# Mutating a minibinder against meprin A subunit beta

The target is the MATH domain of human meprin A subunit beta.

Target sequence: HIWHIRNFTQFIGSPNGTLYSPPFYSSKGYAFQIYLNLAHVTNAGIYFHLISGANDDQLQWPCPWQQATMTLLDQNPDIRQRMSNQRSITTDPFMTTDNGNYFWDRPSKVGTVALFSNGTQFRRGGGYGTSAFITHERLKSRDFIKGDDVYILLTV

Starting binder sequence: MSLIEILEEIRSILNKMSDKLAEIIQKIERKYKGSPEEFKLEKIYVKLEKLFVKVDKLIEKLKNQ

Predicted starting complex, target first:
Amino acid sequence: HIWHIRNFTQFIGSPNGTLYSPPFYSSKGYAFQIYLNLAHVTNAGIYFHLISGANDDQLQWPCPWQQATMTLLDQNPDIRQRMSNQRSITTDPFMTTDNGNYFWDRPSKVGTVALFSNGTQFRRGGGYGTSAFITHERLKSRDFIKGDDVYILLTV
Amino acid sequence: MSLIEILEEIRSILNKMSDKLAEIIQKIERKYKGSPEEFKLEKIYVKLEKLFVKVDKLIEKLKNQ
């Protein structure tokens, strides 16, 4: 899966730099979104969210041992020169919230109401990731940003 | 071992240190969000990333000469 972000530099260090990806489906059919937080003064954070999806009745909950890998693509035309930046998370089905729920449980049960850009309602689970995905300084280096375009590659 | 090869090894080490520190910050953030320890570790992370960028830019400059 690929998350293409246009007009990217306006978001770096800006209050409006809190971005949710389009919905994607994992290979096993779990619906998810990525949250990219560029609003921090020095760092970009990246977080994985399960969301309510079409296959939820046929899936196992809490979501067991799915590995999400999020890669900021270095867009250098020479593949040998690329140094892409990535982070992975794994859904631990036994991880709990403060109120005793399972963190990776079904988003319709543990998530909050959210809207897609077309106004369609869905449920979003809690985010899990890192506030230290990449610094803004490193993000502006190499060819991560090219023509004000950024690509985040997603494997789940 | 060439100068570029030495710098590439240093860059690799810095990248591994940055990755490990980001992992530690993630674990602390979940349990001790906003703590003085988290803040200190984030400052170190920013310094490591700055050094990585400097070494990376030097490598690029030397390869283009």

Every structure and binding outcome here is a computed prediction, with no measurement behind it.

## Glutamate 29 to asparagine, valine 46 to aspartate, aspartate 56 to tyrosine

Q: What do these binder mutations do to the strength of the complex?

A: They weaken it greatly in the prediction, so the starting design remains the baseline, the best so far. There, Glu29 hydrogen-bonds to target Ser131, Asp56 forms a salt bridge with target Arg142, and Val46 only grazes the surface. The candidate has no reliable pose, so the cause is unclear.

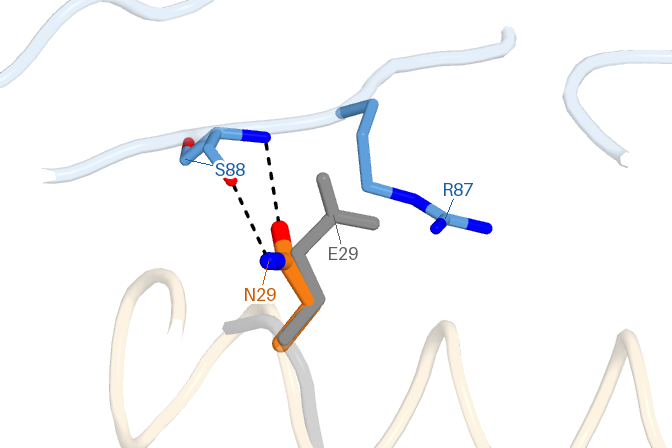
Glutamate 29 to asparagine near target Arg87 and Ser88, with the old binder overlaid on the new pose (old side chain gray, new orange, target blue). These views use one predicted model apiece and draw its polar contacts as dashes; some don't hold up in repeat predictions, and the text doesn't count them.

## Alanine 22 to serine, isoleucine 25 to valine, tyrosine 45 to phenylalanine

Q: Is this candidate a stronger binder than the baseline?

A: Yes, it is predicted to be far stronger, and it becomes the baseline. On the first helix, Ala22 simply rests against target Ala132, whereas Ser22 hydrogen-bonds to the target's Arg87, Thr130 and Ala132. Val25 keeps isoleucine's contact with target Ala132.

On the second helix, Phe45 gives up tyrosine's hydrogen bonds to the target backbone but adds packing against target Phe133 and Ile134. A small polar group at 22 and a nonpolar ring at 45 plausibly suit this patch, though no mutation is tested alone.

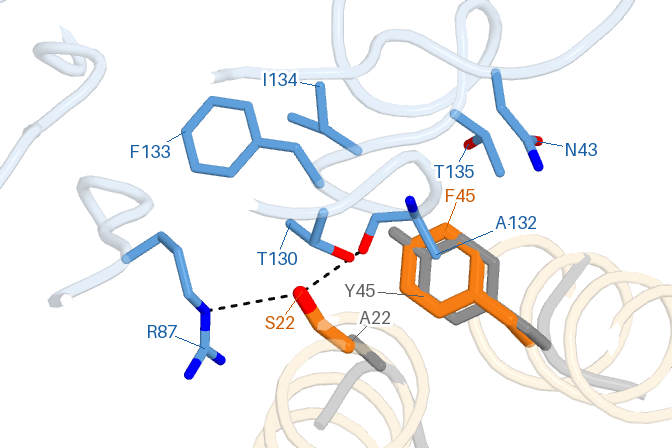
Tyrosine 45 to phenylalanine and alanine 22 to serine, with target Arg87, Thr130 and Ala132 through Thr135.

## Asparagine 15 to tyrosine, glutamate 29 to glutamine, phenylalanine 45 to leucine

Q: Does binding survive these mutations intact?

A: No, predicted binding weakens sharply, and the baseline stays. The mutations replace Asn15, which hydrogen-bonds to target Arg138, Glu29, which bonds to target Tyr47 and Ser131, and the broadly packed Phe45 ring. Any could matter, but the candidate's placement is too uncertain to tell.

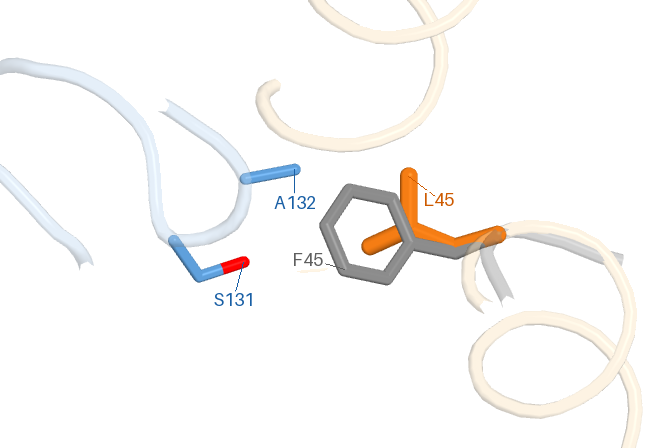
Phenylalanine 45 to leucine near target Ser131 and Ala132, with the old binder overlaid on the new pose.

## Aspartate 19 to serine, glutamate 23 to aspartate

Q: What happens to binding when the binder carries this pair?

A: Modelled binding deteriorates severely, and the pair is dropped. In the baseline, Asp19 forms a salt bridge with target Arg87, which Glu23 hardly reaches. Serine removes a negative charge, but without a dependable pose the contacts cannot explain so large a decline.

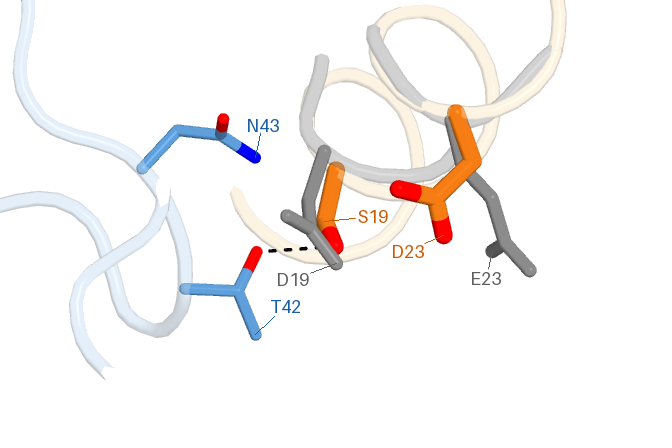
Aspartate 19 to serine and glutamate 23 to aspartate near target Thr42 and Asn43, with the old binder overlaid on the new pose.

## Valine 25 to glutamine, valine 53 to tyrosine

Q: Could you tell me whether these mutations make a weaker binder?

A: Yes, a much weaker one is predicted, and neither is kept. Val25 sits against target Ala132, and Val53 against target Glu137, Arg138 and Ser141. Larger, more polar side chains may fit these spots poorly, though no trustworthy pose supports that inference.

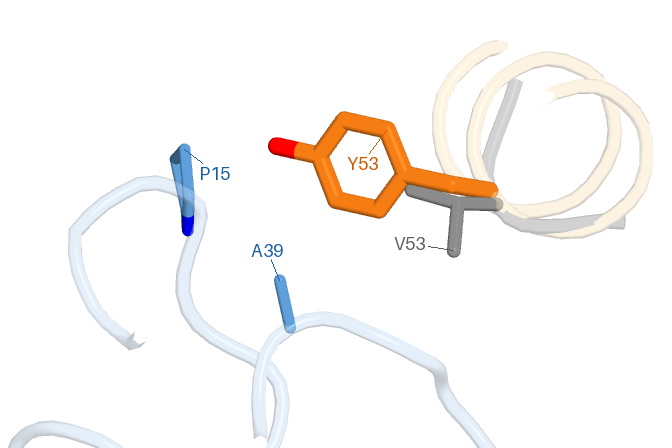
Valine 53 to tyrosine near target Pro15 and Ala39, with the old binder overlaid on the new pose.

## Serine 22 to methionine, phenylalanine 52 to tyrosine

Q: Is this pair expected to enhance or reduce affinity?

A: It is expected to reduce it greatly, so the baseline stands. Met22 packs against target Arg87, Thr130 and Phe133 but loses serine's hydrogen bonds to target Arg87 and Ala132. Tyr52 gains a hydrogen bond to target Arg138 while losing contact with target Met83. Either trade could be costly.

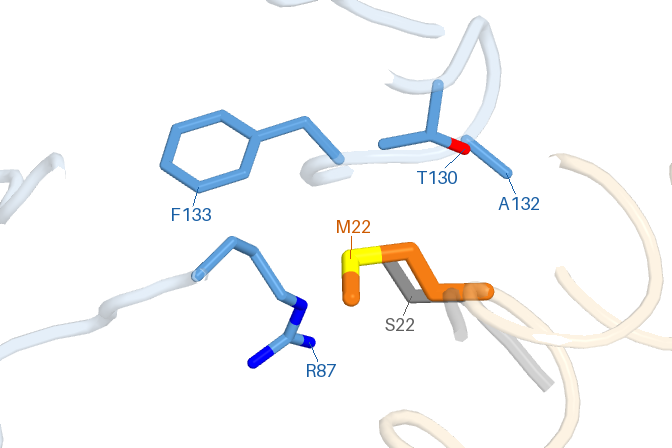
Serine 22 to methionine, with target Arg87, Thr130, Ala132 and Phe133.

## Glutamate 23 to aspartate, phenylalanine 39 to lysine

Q: What do these mutations do to the strength of the complex?

A: They strengthen it in the model, and both join the baseline. The shorter Asp23 forms a salt bridge with target Arg87, which Glu23 only brushes. Position 39 has no stable target contact either way. The bridge is a tempting explanation, but Asp23 also appears in the poor candidate with Ser19, so context or Lys39 may matter.

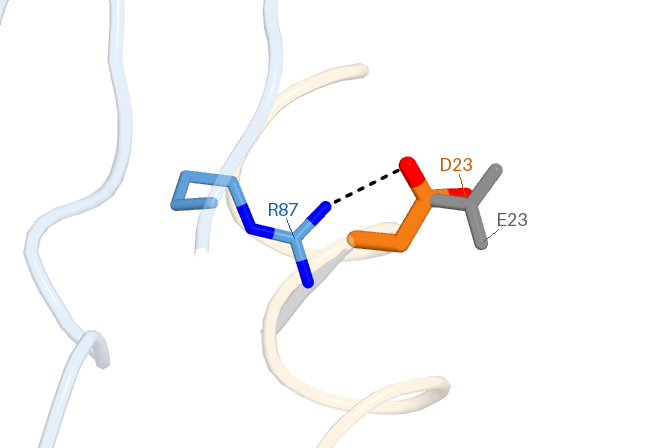
Glutamate 23 to aspartate, with target Arg87.

## Isoleucine 28 to valine, arginine 30 to alanine, glutamate 38 to glutamine

Q: Does this candidate bind more strongly than the baseline?

A: No, it is predicted to be about equivalent and is not adopted. Ala30 still touches target Tyr128 but loses arginine's contacts with target Met95, Thr96 and Phe103. Gln38 gains a hydrogen bond to target Ser131, while position 28 stays off the interface. Arginine's long reach seems dispensable, unless the other mutations compensate.

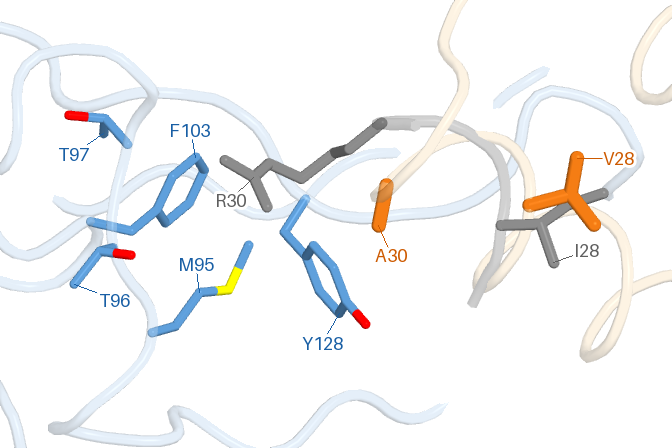
Arginine 30 to alanine and isoleucine 28 to valine, with target Met95, Thr96, Phe103 and Tyr128.

## Glutamate 38 to glutamine, leucine 58 to arginine

Q: Does binding survive this pair intact?

A: Yes, predicted binding is intact but no better, so the baseline stays. Gln38 hydrogen-bonds to target Ser131 while the binder's Glu29 loses a bond to that residue, suggesting an even exchange. Neither side chain at 58 engages the target steadily.

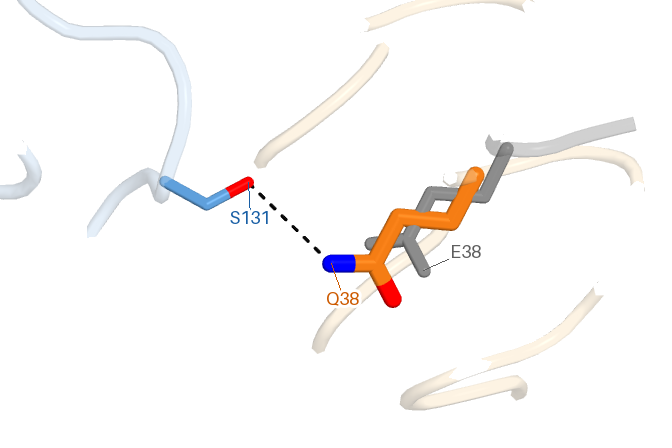
Glutamate 38 to glutamine, with target Ser131.

## Arginine 11 to isoleucine, glutamate 29 to asparagine, phenylalanine 52 to glutamate

Q: What happens to binding with these three mutations?

A: Computed binding deteriorates sharply, and none is kept. Ile11 retains contact with target Met83 and removes a positive charge near target Arg142, while Glu52 gains a salt bridge with target Arg138. However, position 52 loses its packing against target Met83, and the shorter Asn29 no longer reaches target Tyr47. These losses may outweigh the better charge matching.

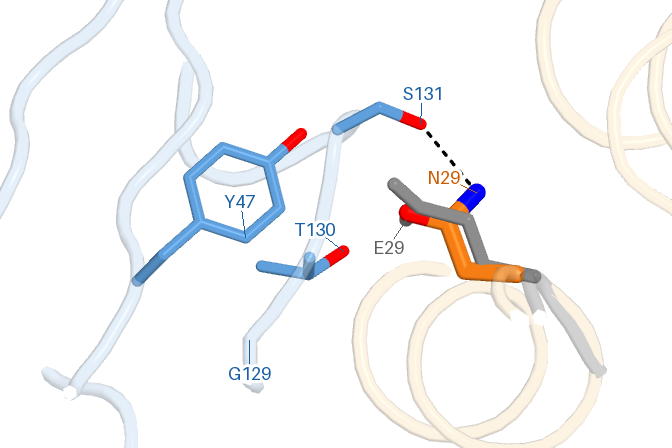
Glutamate 29 to asparagine, with target Tyr47, Gly129, Thr130 and Ser131.

## Glutamate 37 to leucine, glutamate 38 to glutamine

Q: Might these mutations make a weaker binder?

A: Not weaker; slightly stronger, in fact, by prediction, and both enter the baseline. Gln38 again takes over a bond to target Ser131 from Glu29, and the binder's Gln26 gains one to target Tyr128. Earlier Gln38 candidates come out level, hinting at a role for Leu37, but position 37 has no lasting target contact to explain it.

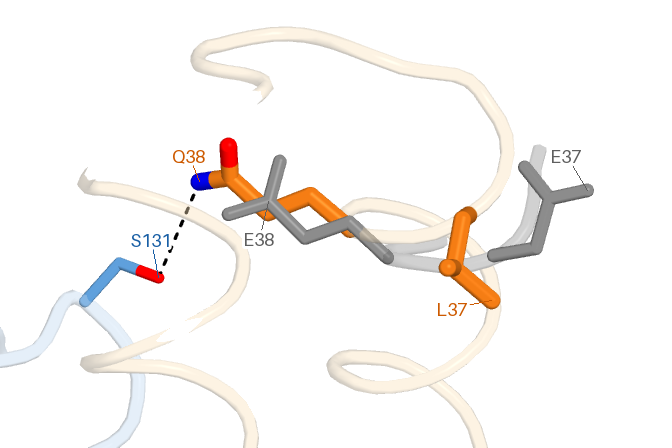
Glutamate 38 to glutamine and glutamate 37 to leucine, with target Ser131.

## Aspartate 23 to glutamine, lysine 50 to asparagine

Q: Should we expect this pair to enhance or reduce affinity?

A: It is expected to do neither, and the baseline holds. Gln23 rests against target Arg87 without a salt bridge, and Asn50 gives up lysine's bridge to target Glu137. Such charge pairs may add little when water competes for them.

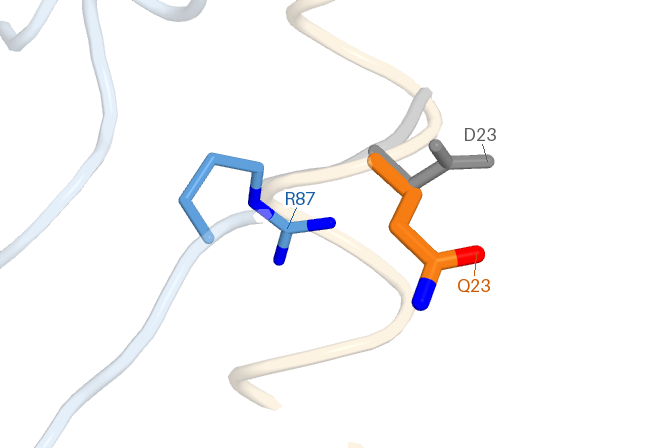
Aspartate 23 to glutamine, with target Arg87.

## Aspartate 23 to threonine, lysine 63 to leucine

Q: What does this pair do to the strength of the complex?

A: Nothing notable is predicted, so it is set aside. Thr23 replaces the salt bridge to target Arg87 with a hydrogen bond, and Leu63 loses only a glancing contact with target Gln81. Again, position 23 appears not to need a charge.

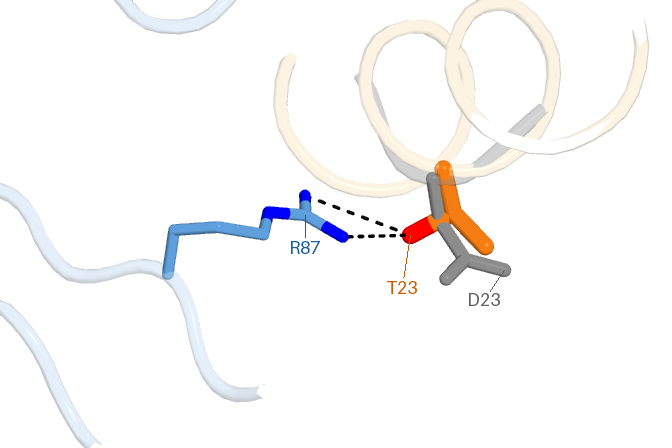
Aspartate 23 to threonine, with target Arg87.

## Asparagine 15 to glutamate, glutamine 26 to tyrosine

Q: Is this candidate a stronger binder than the baseline?

A: No, it is modelled as roughly equivalent and is not carried forward. Tyr26 keeps glutamine's packing, reaches target Tyr47, and hydrogen-bonds to the backbone of target Gly127 instead of to Tyr128. Meanwhile, position 15 loses its bond to target Arg138, and the binder's Asp19 its bonds to target Arg87. Gains and losses may cancel.

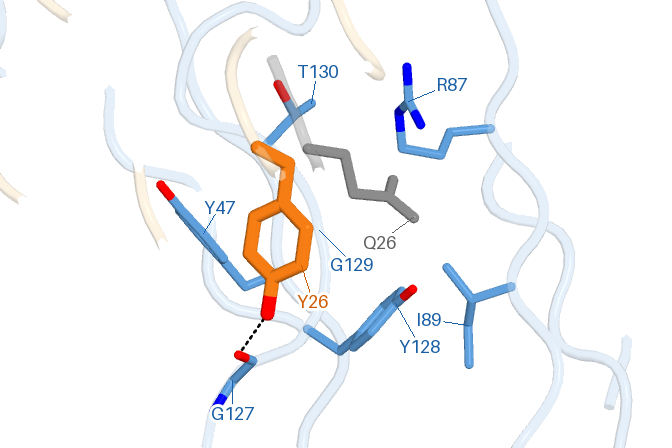
Glutamine 26 to tyrosine, with target Tyr47 and Gly127 through Thr130.

## Aspartate 23 to tyrosine, glutamine 38 to asparagine, glutamate 42 to glycine

Q: Does binding come through these mutations intact?

A: Yes, it is predicted to stay about level, and the baseline is unchanged. Tyr23 scarcely meets target Arg87, and positions 38 and 42 both lose hydrogen bonds to target Ser131. The binder's Glu29 regains its bond to that serine, and the Gly42 backbone bonds to target Asn43, perhaps compensating.

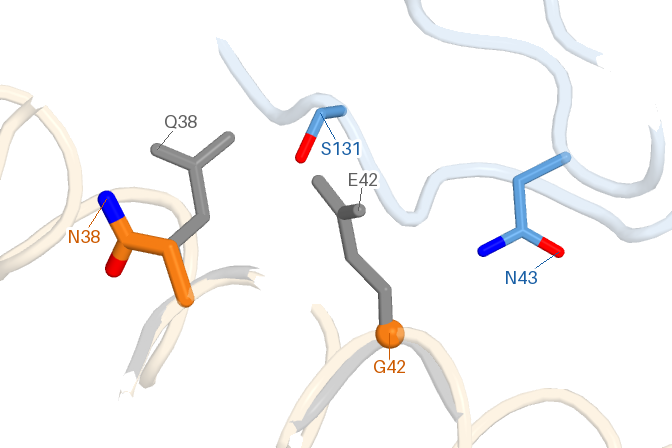
Glutamate 42 to glycine and glutamine 38 to asparagine, with target Asn43 and Ser131.

## Serine 22 to tyrosine, lysine 50 to tyrosine

Q: What happens to binding when the binder carries both tyrosines?

A: Predicted binding deteriorates greatly, and both are discarded. Tyr22 lies against target Arg87, Thr130 and Phe133 with none of serine's hydrogen bonds, and the binder's Asp23 loses its salt bridge. Tyr50 trades the bridge to target Glu137 for packing. Since the Asn50 candidate tolerates losing that bridge and the Met22 candidate fares badly, bulk at 22 is the likelier cause.

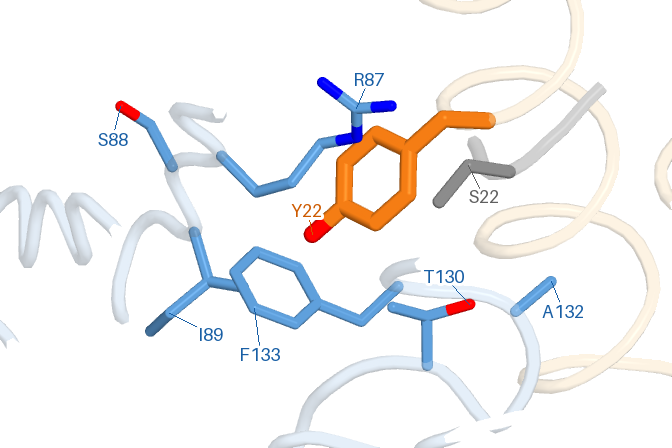
Serine 22 to tyrosine, with target Arg87, Thr130, Ala132 and Phe133.

## Aspartate 19 to serine, glutamine 26 to alanine, arginine 30 to glycine

Q: Would you say these mutations make a weaker binder?

A: Not weaker, just about equivalent in the prediction, so the baseline remains. Ser19 lets go of target Arg87, Ala26 touches only target Thr130, and Gly30 merely skims target Tyr128. The lost contacts appear dispensable here. This candidate also carries Ser19 with Asp23, the pairing that fares badly on an earlier baseline; the contacts do not explain the difference.

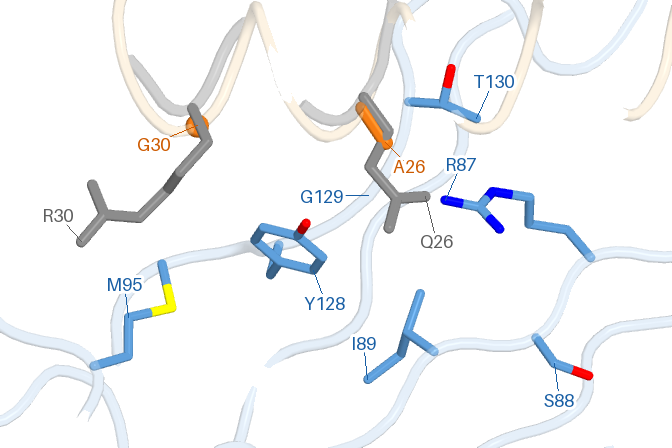
Glutamine 26 to alanine and arginine 30 to glycine, with target Met95, Tyr128, Gly129 and Thr130.

## The resulting design and what the target wants

The best design is the baseline formed by adding glutamate 37 to leucine and glutamate 38 to glutamine. It also inherits Ser22, Asp23, Val25, Lys39 and Phe45. Its interface is confidently modelled, and it is predicted to bind far better than the starting design.

Final binder sequence: MSLIEILEEIRSILNKMSDKLSDIVQKIERKYKGSPLQKKLEKIFVKLEKLFVKVDKLIEKLKNQ

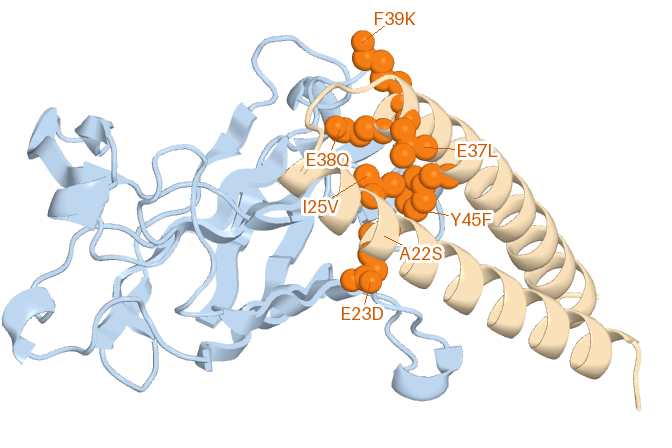
The whole final complex, with the target pale blue, the binder pale orange and side chains that differ from the start as orange spheres.

Because mutations arrive in groups, preferences at single positions are inferences. The predictions favor a binder centered on the target's Arg87 and its stretch from Thr130 to Thr135, with a small hydrogen-bonding serine at 22, a compact valine at 25 and a phenylalanine ring at 45. They also favor keeping Glu29 beside target Tyr47 and Ser131, and nonpolar Phe52 and Val53 against target Arg138, with the ring also reaching target Met83. The binder's Glu49 bonds to target Thr135 and Arg138, and its Asp56 pairs with target Arg142, though neither acid's contribution is isolated.

Binder positions 23, 26, 30, 38 and 42 look more forgiving, even where they make attractive contacts. The predictions argue against bulk at 22, amides at 29, polar replacements at 52, and larger polar side chains at 25 and 53 together.